# Side-chain preferences of a minibinder against an actinomycete mRNA interferase

The target was an mRNA interferase from Actinomycetes, a type of enzyme that cleaves messenger RNA. The site combined helical, strand and loop segments of its surface, and the binder was a helical protein of 65 residues. All structures and effects on binding were predicted by computation rather than measured.

Target sequence: MTDTAPALERGAVVWVDSDPTAGREQRGTRPALIVCSTDYLASVRDLAIVVPITSVDRGWPHHVPVEGDRTGLSKPSFAMTEQPRTTSTTRITRRTGTAGTDTMRRVDRWLRDFLDMSRGPGRE

Starting binder sequence: MSEEEIIEALAKFIKFLQEASNLSVREAVETALGLFMYLDSDPEDRPKRIKKIKSLSDVLEKILS

Folding the sequences together gives this model.
Amino acid sequence: MTDTAPALERGAVVWVDSDPTAGREQRGTRPALIVCSTDYLASVRDLAIVVPITSVDRGWPHHVPVEGDRTGLSKPSFAMTEQPRTTSTTRITRRTGTAGTDTMRRVDRWLRDFLDMSRGPGRE
Amino acid sequence: MSEEEIIEALAKFIKFLQEASNLSVREAVETALGLFMYLDSDPEDRPKRIKKIKSLSDVLEKILS
Repeated sequence: MTDTAPALERGAVVWVDSDPTAGREQRGTRPALIVCSTDYLASVRDLAIVVPITSVDRGWPHHVPVEGDRTGLSKPSFAMTEQPRTTSTTRITRRTGTAGTDTMRRVDRWLRDFLDMSRGPGRE
Repeated sequence: MSEEEIIEALAKFIKFLQEASNLSVREAVETALGLFMYLDSDPEDRPKRIKKIKSLSDVLEKILS
């Protein structure tokens, strides 16, 4: 096999193995979108923050279409921005592509909105 | 906005993540703090956020231990 671990970066479309302690029914890889910054990847070694990707279109605005010239996804796919999670980079087995800039802007907006809904107005 | 209000908002966000994602408390805290610290903000805001995160980490460490 010639597939080496690719450089991980914000916007990468990756496949993540299930947690090995999760039981047998959870085995398999699932697509996800890396949403953490280069600073996070450098500072918090061996971890990445991702948003899971689904092919089920629920029509919800916070399920953001994953679009771009080279995402590597074969079906219409959606980033479930309400479900960010931290995973070990050792569970990232493959990078298939990269989401486009517009997709990342929309994802960032939703992530920020979820955090901002948890904060009051921005004054002291 | 007071430190209390920020801590309460983060606690609500952590609870939101647990329910939406079926995450453990530790996983939800880790993800919430990571996003809060490294998700884009004005670079000049980051030192203030780091101070708030340190205070919150102390509280969360007690809760988790």

Each mutant carried several edits to the binder and was compared with the template, the best design up to that point.

## Mutant 1

F16Y, L35V and L39F together decreased predicted affinity, and the template was kept. In the template, F16 of helix 1 lay against target E82 and F114, L35 of helix 2 against target I49 and P84, and loop residue L39 against target L111. The mutant could not be placed reliably, but reshaping these hydrophobic side chains may have spoiled their fit.

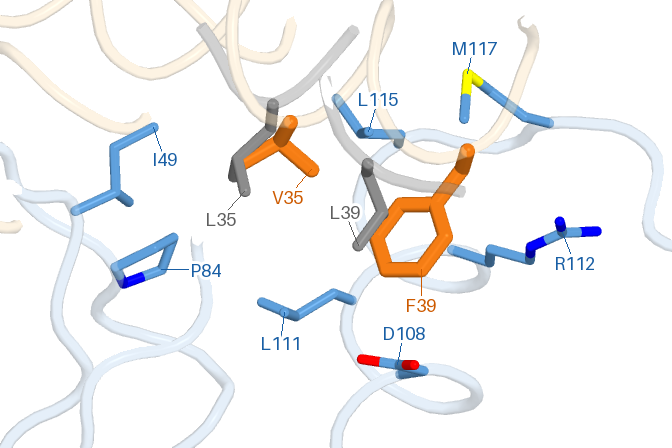
Binder edits L39F and L35V near target I49, P84 and L111, with old side chains gray, new ones orange and target residues blue. These views use one predicted model apiece and draw its polar contacts as dashes; some don't hold up in repeat predictions, and the text doesn't count them.

## Mutant 2

L17I, L35Q and D40H were computed to be strongly unfavorable and were discarded. L17, in helix 1, had rested on target P84, and loop residue D40 had formed a salt bridge with target R112. No dependable complex emerged. Plausibly, glutamine was too polar for the patch beneath L35, and histidine lacked the negative charge to pair with arginine.

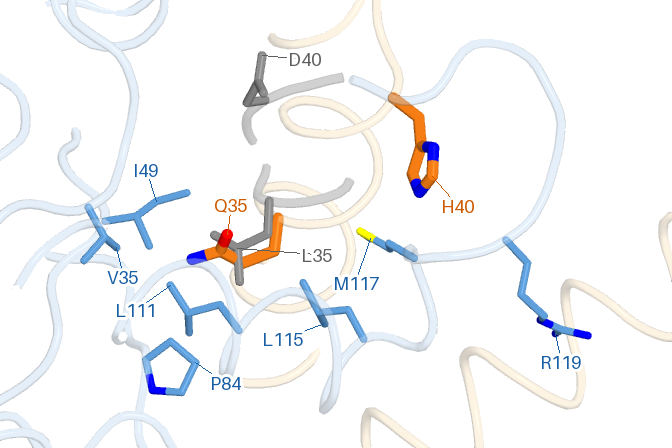
L35Q and D40H with target I49, P84, L111 and R119.

## Mutant 3

With A9I, A20R and L35F, computed binding went down, leaving the template unchanged. In helix 1, A9 had only grazed target S118, and A20 target E82 and Q83. The mutant's orientation was uncertain. All the edits added bulk, and a rigid ring may have fitted target I49 and P84 less well than leucine.

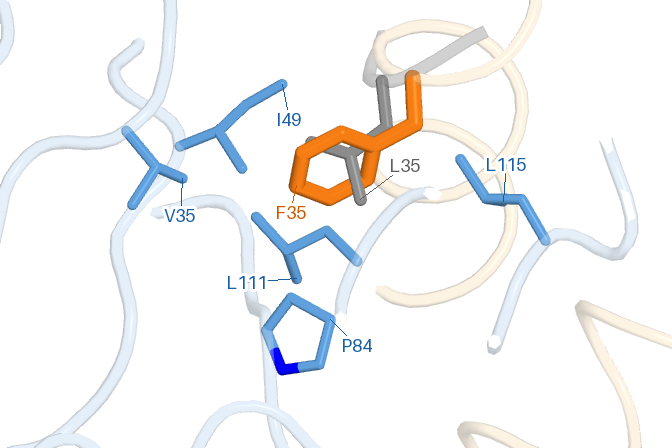
L35F with target V35, I49 and P84.

## Mutant 4

The predicted effect of F16W and A20Y was negative, so neither was retained. They placed larger aromatic groups on successive turns of helix 1, facing target E82, Q83 and F114. Crowding was a possible cause, although no reliable structure was available to show it.

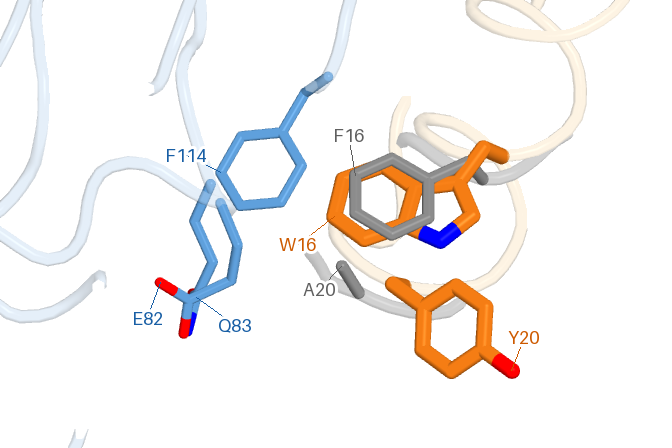
F16W and A20Y with target E82, Q83 and F114.

## Mutant 5

L10I and F36K lowered predicted affinity and were dropped. L10, in helix 1, had no persistent target contact, while F36, in helix 2, merely brushed target L115. The binding mode was unresolved, and these sparse contacts explained little, though a charged lysine may have been ill suited beside a leucine.

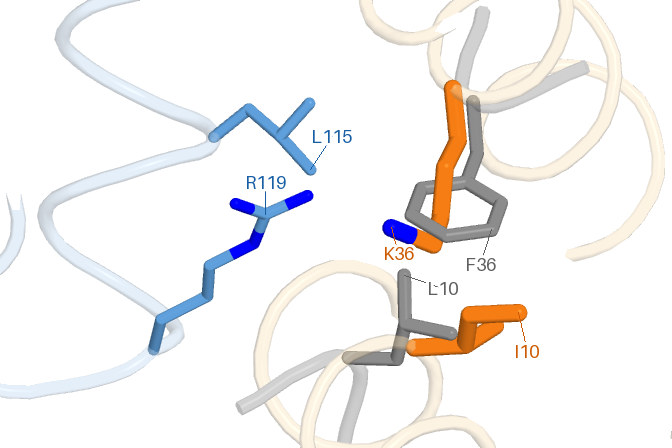
F36K and L10I with target L115 and R119.

## Mutant 6

Y38R with L39M was computed to be unfavorable, and the template stood. The ring of Y38, in helix 2, had covered target D39, Y40 and S43, while L39 met target L111. No trustworthy arrangement was found. Flexible replacements may have packed less snugly, even though arginine could in principle pair with target D39.

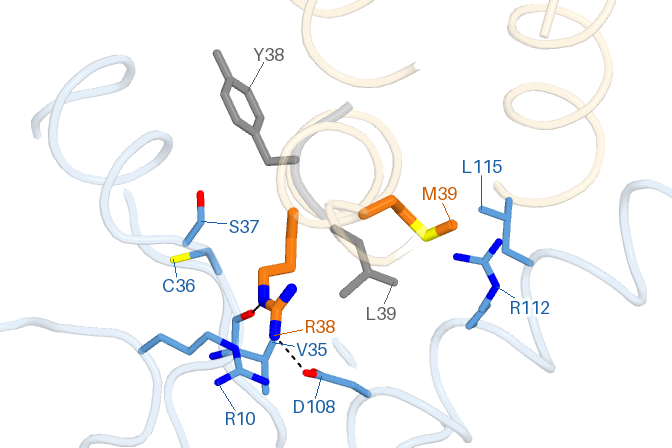
Y38R and L39M with target S37, D108, R112 and L115.

## Mutant 7

Predicted affinity decreased sharply with A9I and T31I, which were set aside. T31, in helix 2, had packed against target P84 and R85 and hydrogen-bonded to target T86, including its backbone. The mutant's placement was unclear, but isoleucine has no hydroxyl, so lost hydrogen bonding was a likelier cause than the change at peripheral A9.

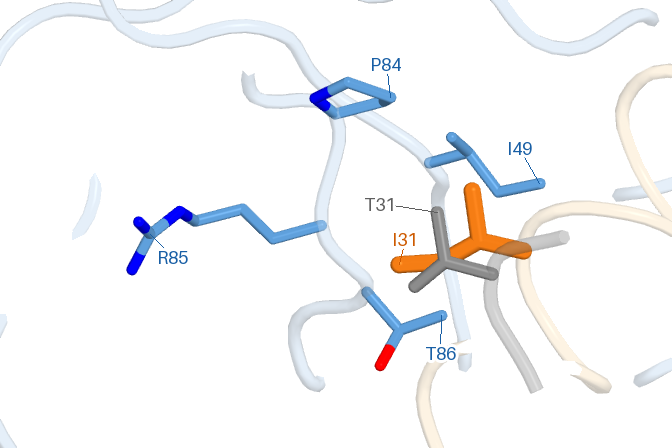
T31I with target P84, R85 and T86.

## Mutant 8

F16L, F36Y and P47R increased predicted affinity, and this mutant became the template. L16 kept the contact with target F114 but left E82, while Y36 packed against target M117. R47, in helix 3, made no lasting target contact, like the proline before it. Elsewhere, binder M1 reached target D116, and binder S21 traded packing on target Q83 for a hydrogen bond to R85. A smaller residue 16 may have let the helix settle, although no edit was tested alone.

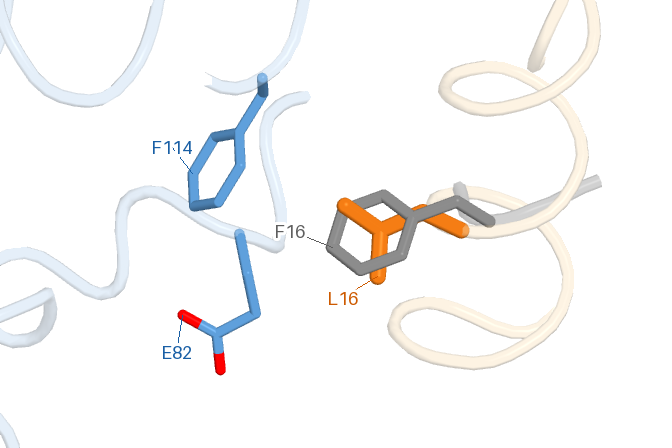
F16L with target E82 and F114.

## Mutant 9

The predicted effect of F13Y and I53Y was positive, and both were carried forward. Y13, in helix 1, stayed against target F114 and L115 but lost the contact with P84. Position 53, in helix 3, had no consistent target contact before or after. Binder D40 gained a backbone hydrogen bond to target R112, while binder M1 and L16 released target D116 and F114, respectively. These changes did not clearly explain the gain.

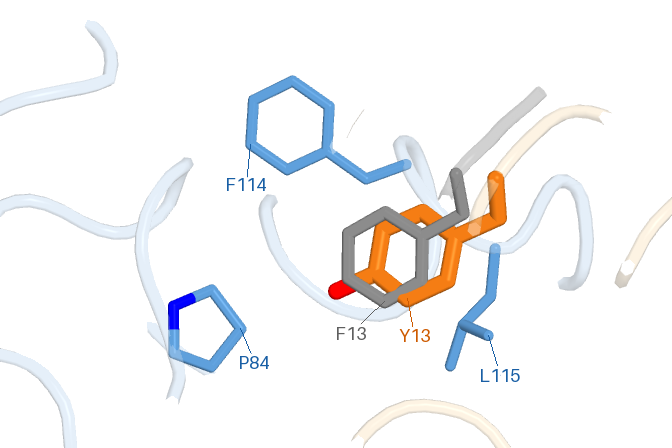
F13Y with target P84, F114 and L115.

## Mutant 10

Computed binding went down steeply with L35A, Y38D and R46A, and the template remained. L35 and Y38 had supplied packing, Y38 also a backbone hydrogen bond to target S37, and R46 of helix 3 a salt bridge with target D39. The complex could not be modelled with confidence. The edits probably stripped away packing surface while replacing attraction to target D39 with repulsion.

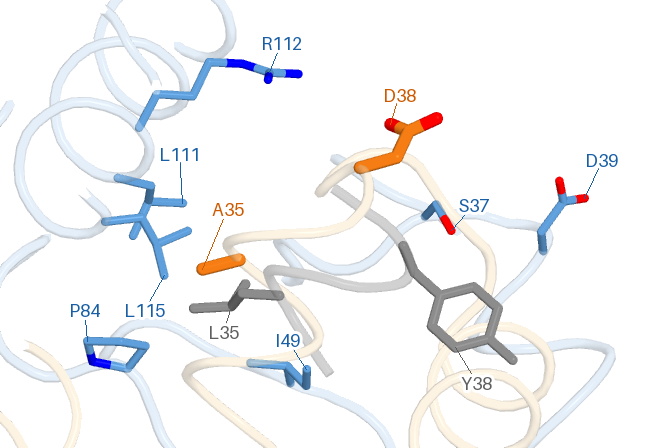
Y38D and L35A, superimposed on the template's pose, with target S37, D39, I49 and P84.

## Mutant 11

S21N and I50L had a negative predicted effect and were not adopted. Loop residue S21 had only skimmed target Q83 and R85, whereas N21 packed on Q83 and hydrogen-bonded to the backbone of Q83 and P84. Position 50, in helix 3, still lacked regular target contact. Binder D40, however, lost its backbone hydrogen bond to target R112, suggesting that a local gain carried a cost elsewhere.

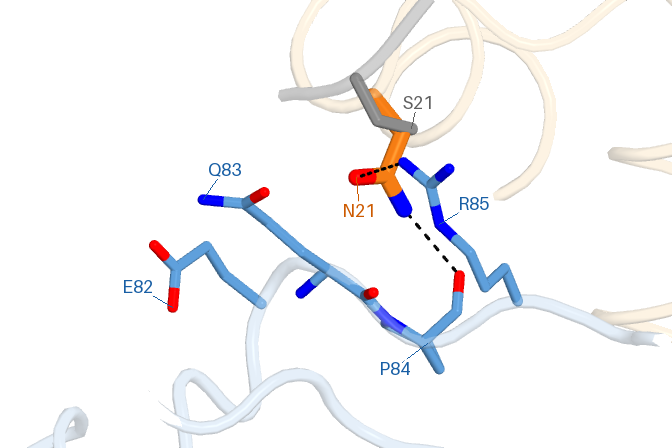
S21N with target Q83, P84 and R85.

## Mutant 12

L10I and Y13Q caused a large decrease in predicted affinity and were abandoned. L10 had made only glancing contact with target L115, whereas Y13 lay against target F114 and L115. No convincing pose was obtained, but glutamine presumably could not cover this hydrophobic surface as either aromatic residue had.

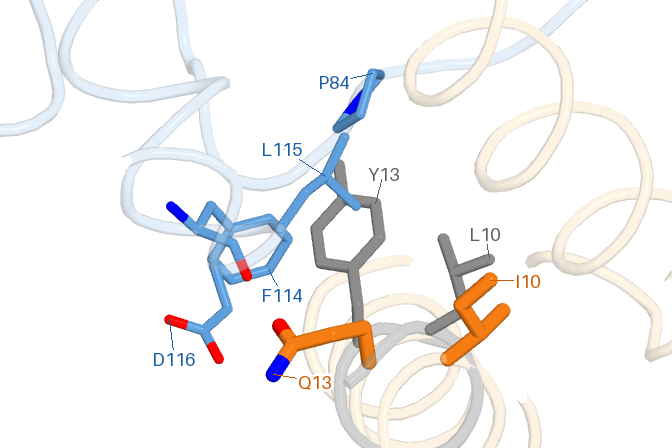
Y13Q and L10I with target F114 and L115.

## Mutant 13

The pair S21T and T31D was computed to be highly unfavorable, so the template was retained. S21 had been marginal, but T31 had fitted against target P84, R85 and T86. The mutant's position remained undetermined. Aspartate, like isoleucine, lacks the threonine hydroxyl, and partly burying its charge may have added a penalty.

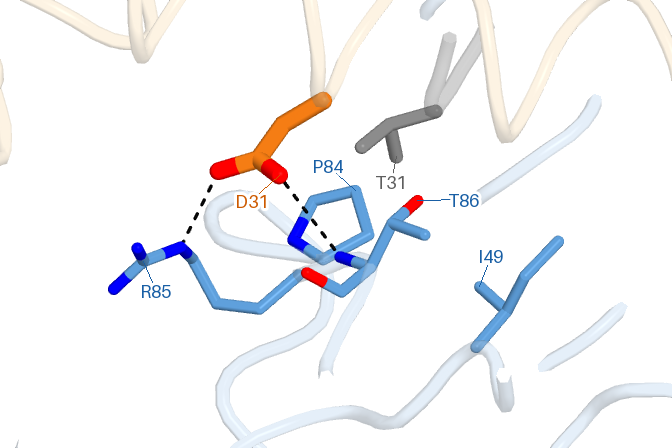
T31D with target P84, R85 and T86.

## Mutant 14

With L17I, A20N and S21P, computed binding went down markedly, and none was kept. I17 still touched target P84, and N20 met target Q83 where alanine had met E82. P21 had no sustained target contact, and binder E30 lost its packing on target T86. Proline may have distorted the loop after helix 1, though the contacts alone did not account for so large a loss.

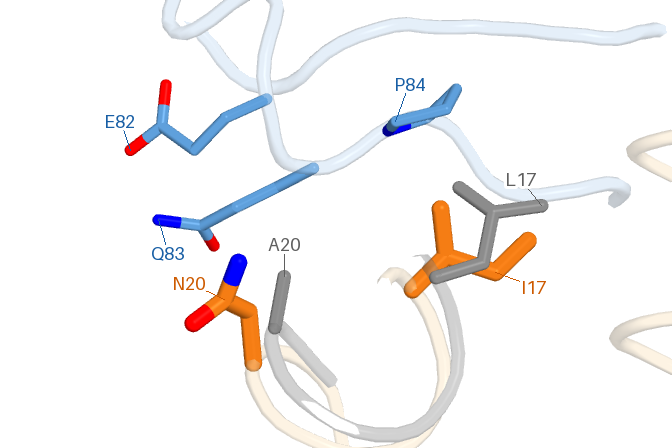
L17I and A20N with target E82, Q83 and P84.

## Mutant 15

K12N, L17N and V29I greatly increased predicted affinity, giving a new template. Where leucine had simply rested on target P84, N17 hydrogen-bonded to its backbone and packed against Q83. Positions 12 and 29, in helices 1 and 2, had no stable target contacts before or after. Binder Y13 gained packing on target E82 and a hydrogen bond to the T81 backbone, binder M1 regained target D116, and binder A20 left target E82. An amide able to satisfy exposed backbone was the most plausible contributor, although its effect was not isolated.

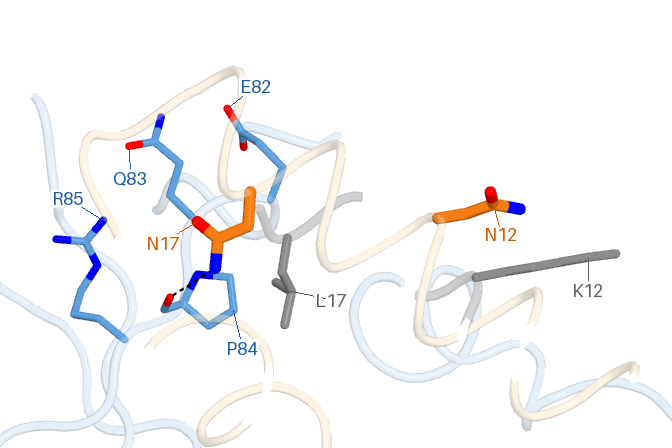
L17N and K12N with target E82, Q83, P84 and R85.

## Mutant 16

The predicted effect of L23Y and L39V was strongly negative, and both were rejected. Loop residue 23 still lay against target R85. L39 had by then spanned target R112 and M117, but V39 reached only R112, and the binder shifted on the target. The shorter valine or the bulkier tyrosine could have unseated it.

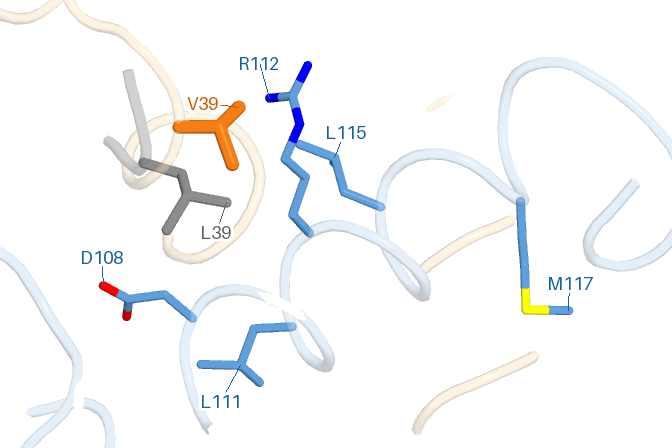
L39V with target L111, R112 and M117.

## The final design

Mutant 15 was the best design overall, with a confidently modelled interface and much higher predicted affinity than the start. It carried K12N, F13Y, F16L, L17N, V29I, F36Y, P47R and I53Y.

Final binder sequence: MSEEEIIEALANYIKLNQEASNLSVREAIETALGLYMYLDSDPEDRRKRIKKYKSLSDVLEKILS

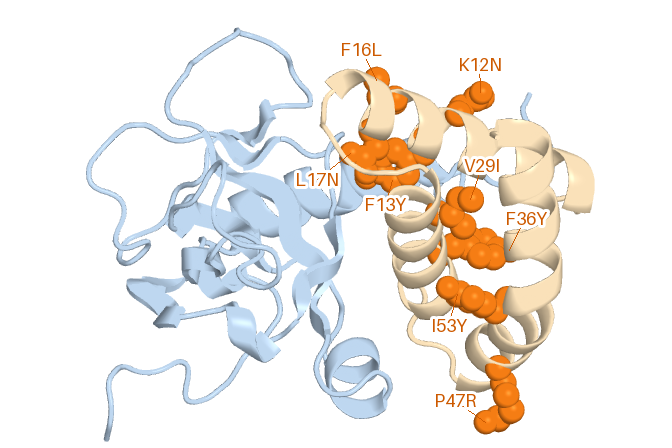
The final complex, with the target pale blue, the binder pale orange and side chains differing from the start as orange spheres.

## What the target wanted from a binder

Because edits came in groups, these preferences remained inferences. Over the target's hydrophobic surface, the predictions favored an aromatic residue at binder position 13 against F114 and L115, and leucines at 16 against F114, at 35 against I49, P84 and L111, and at 39 against R112 and M117. Tyrosine at 36 also covered target M117.

Along the target stretch from T81 to T86, they favored hydrogen-bonding side chains, with binder Y13, N17 and T31 engaging the backbone of T81, P84 and T86, respectively. Around target D39, they favored keeping the ring of binder Y38 and the positive charge of binder R46.

The predictions argued against larger aromatics at binder position 16, glutamine at 13, isoleucine at 17 and charged residues at 38. Every mutant that replaced binder A20, S21, T31, L35 or L39 was also computed to bind less well than its template.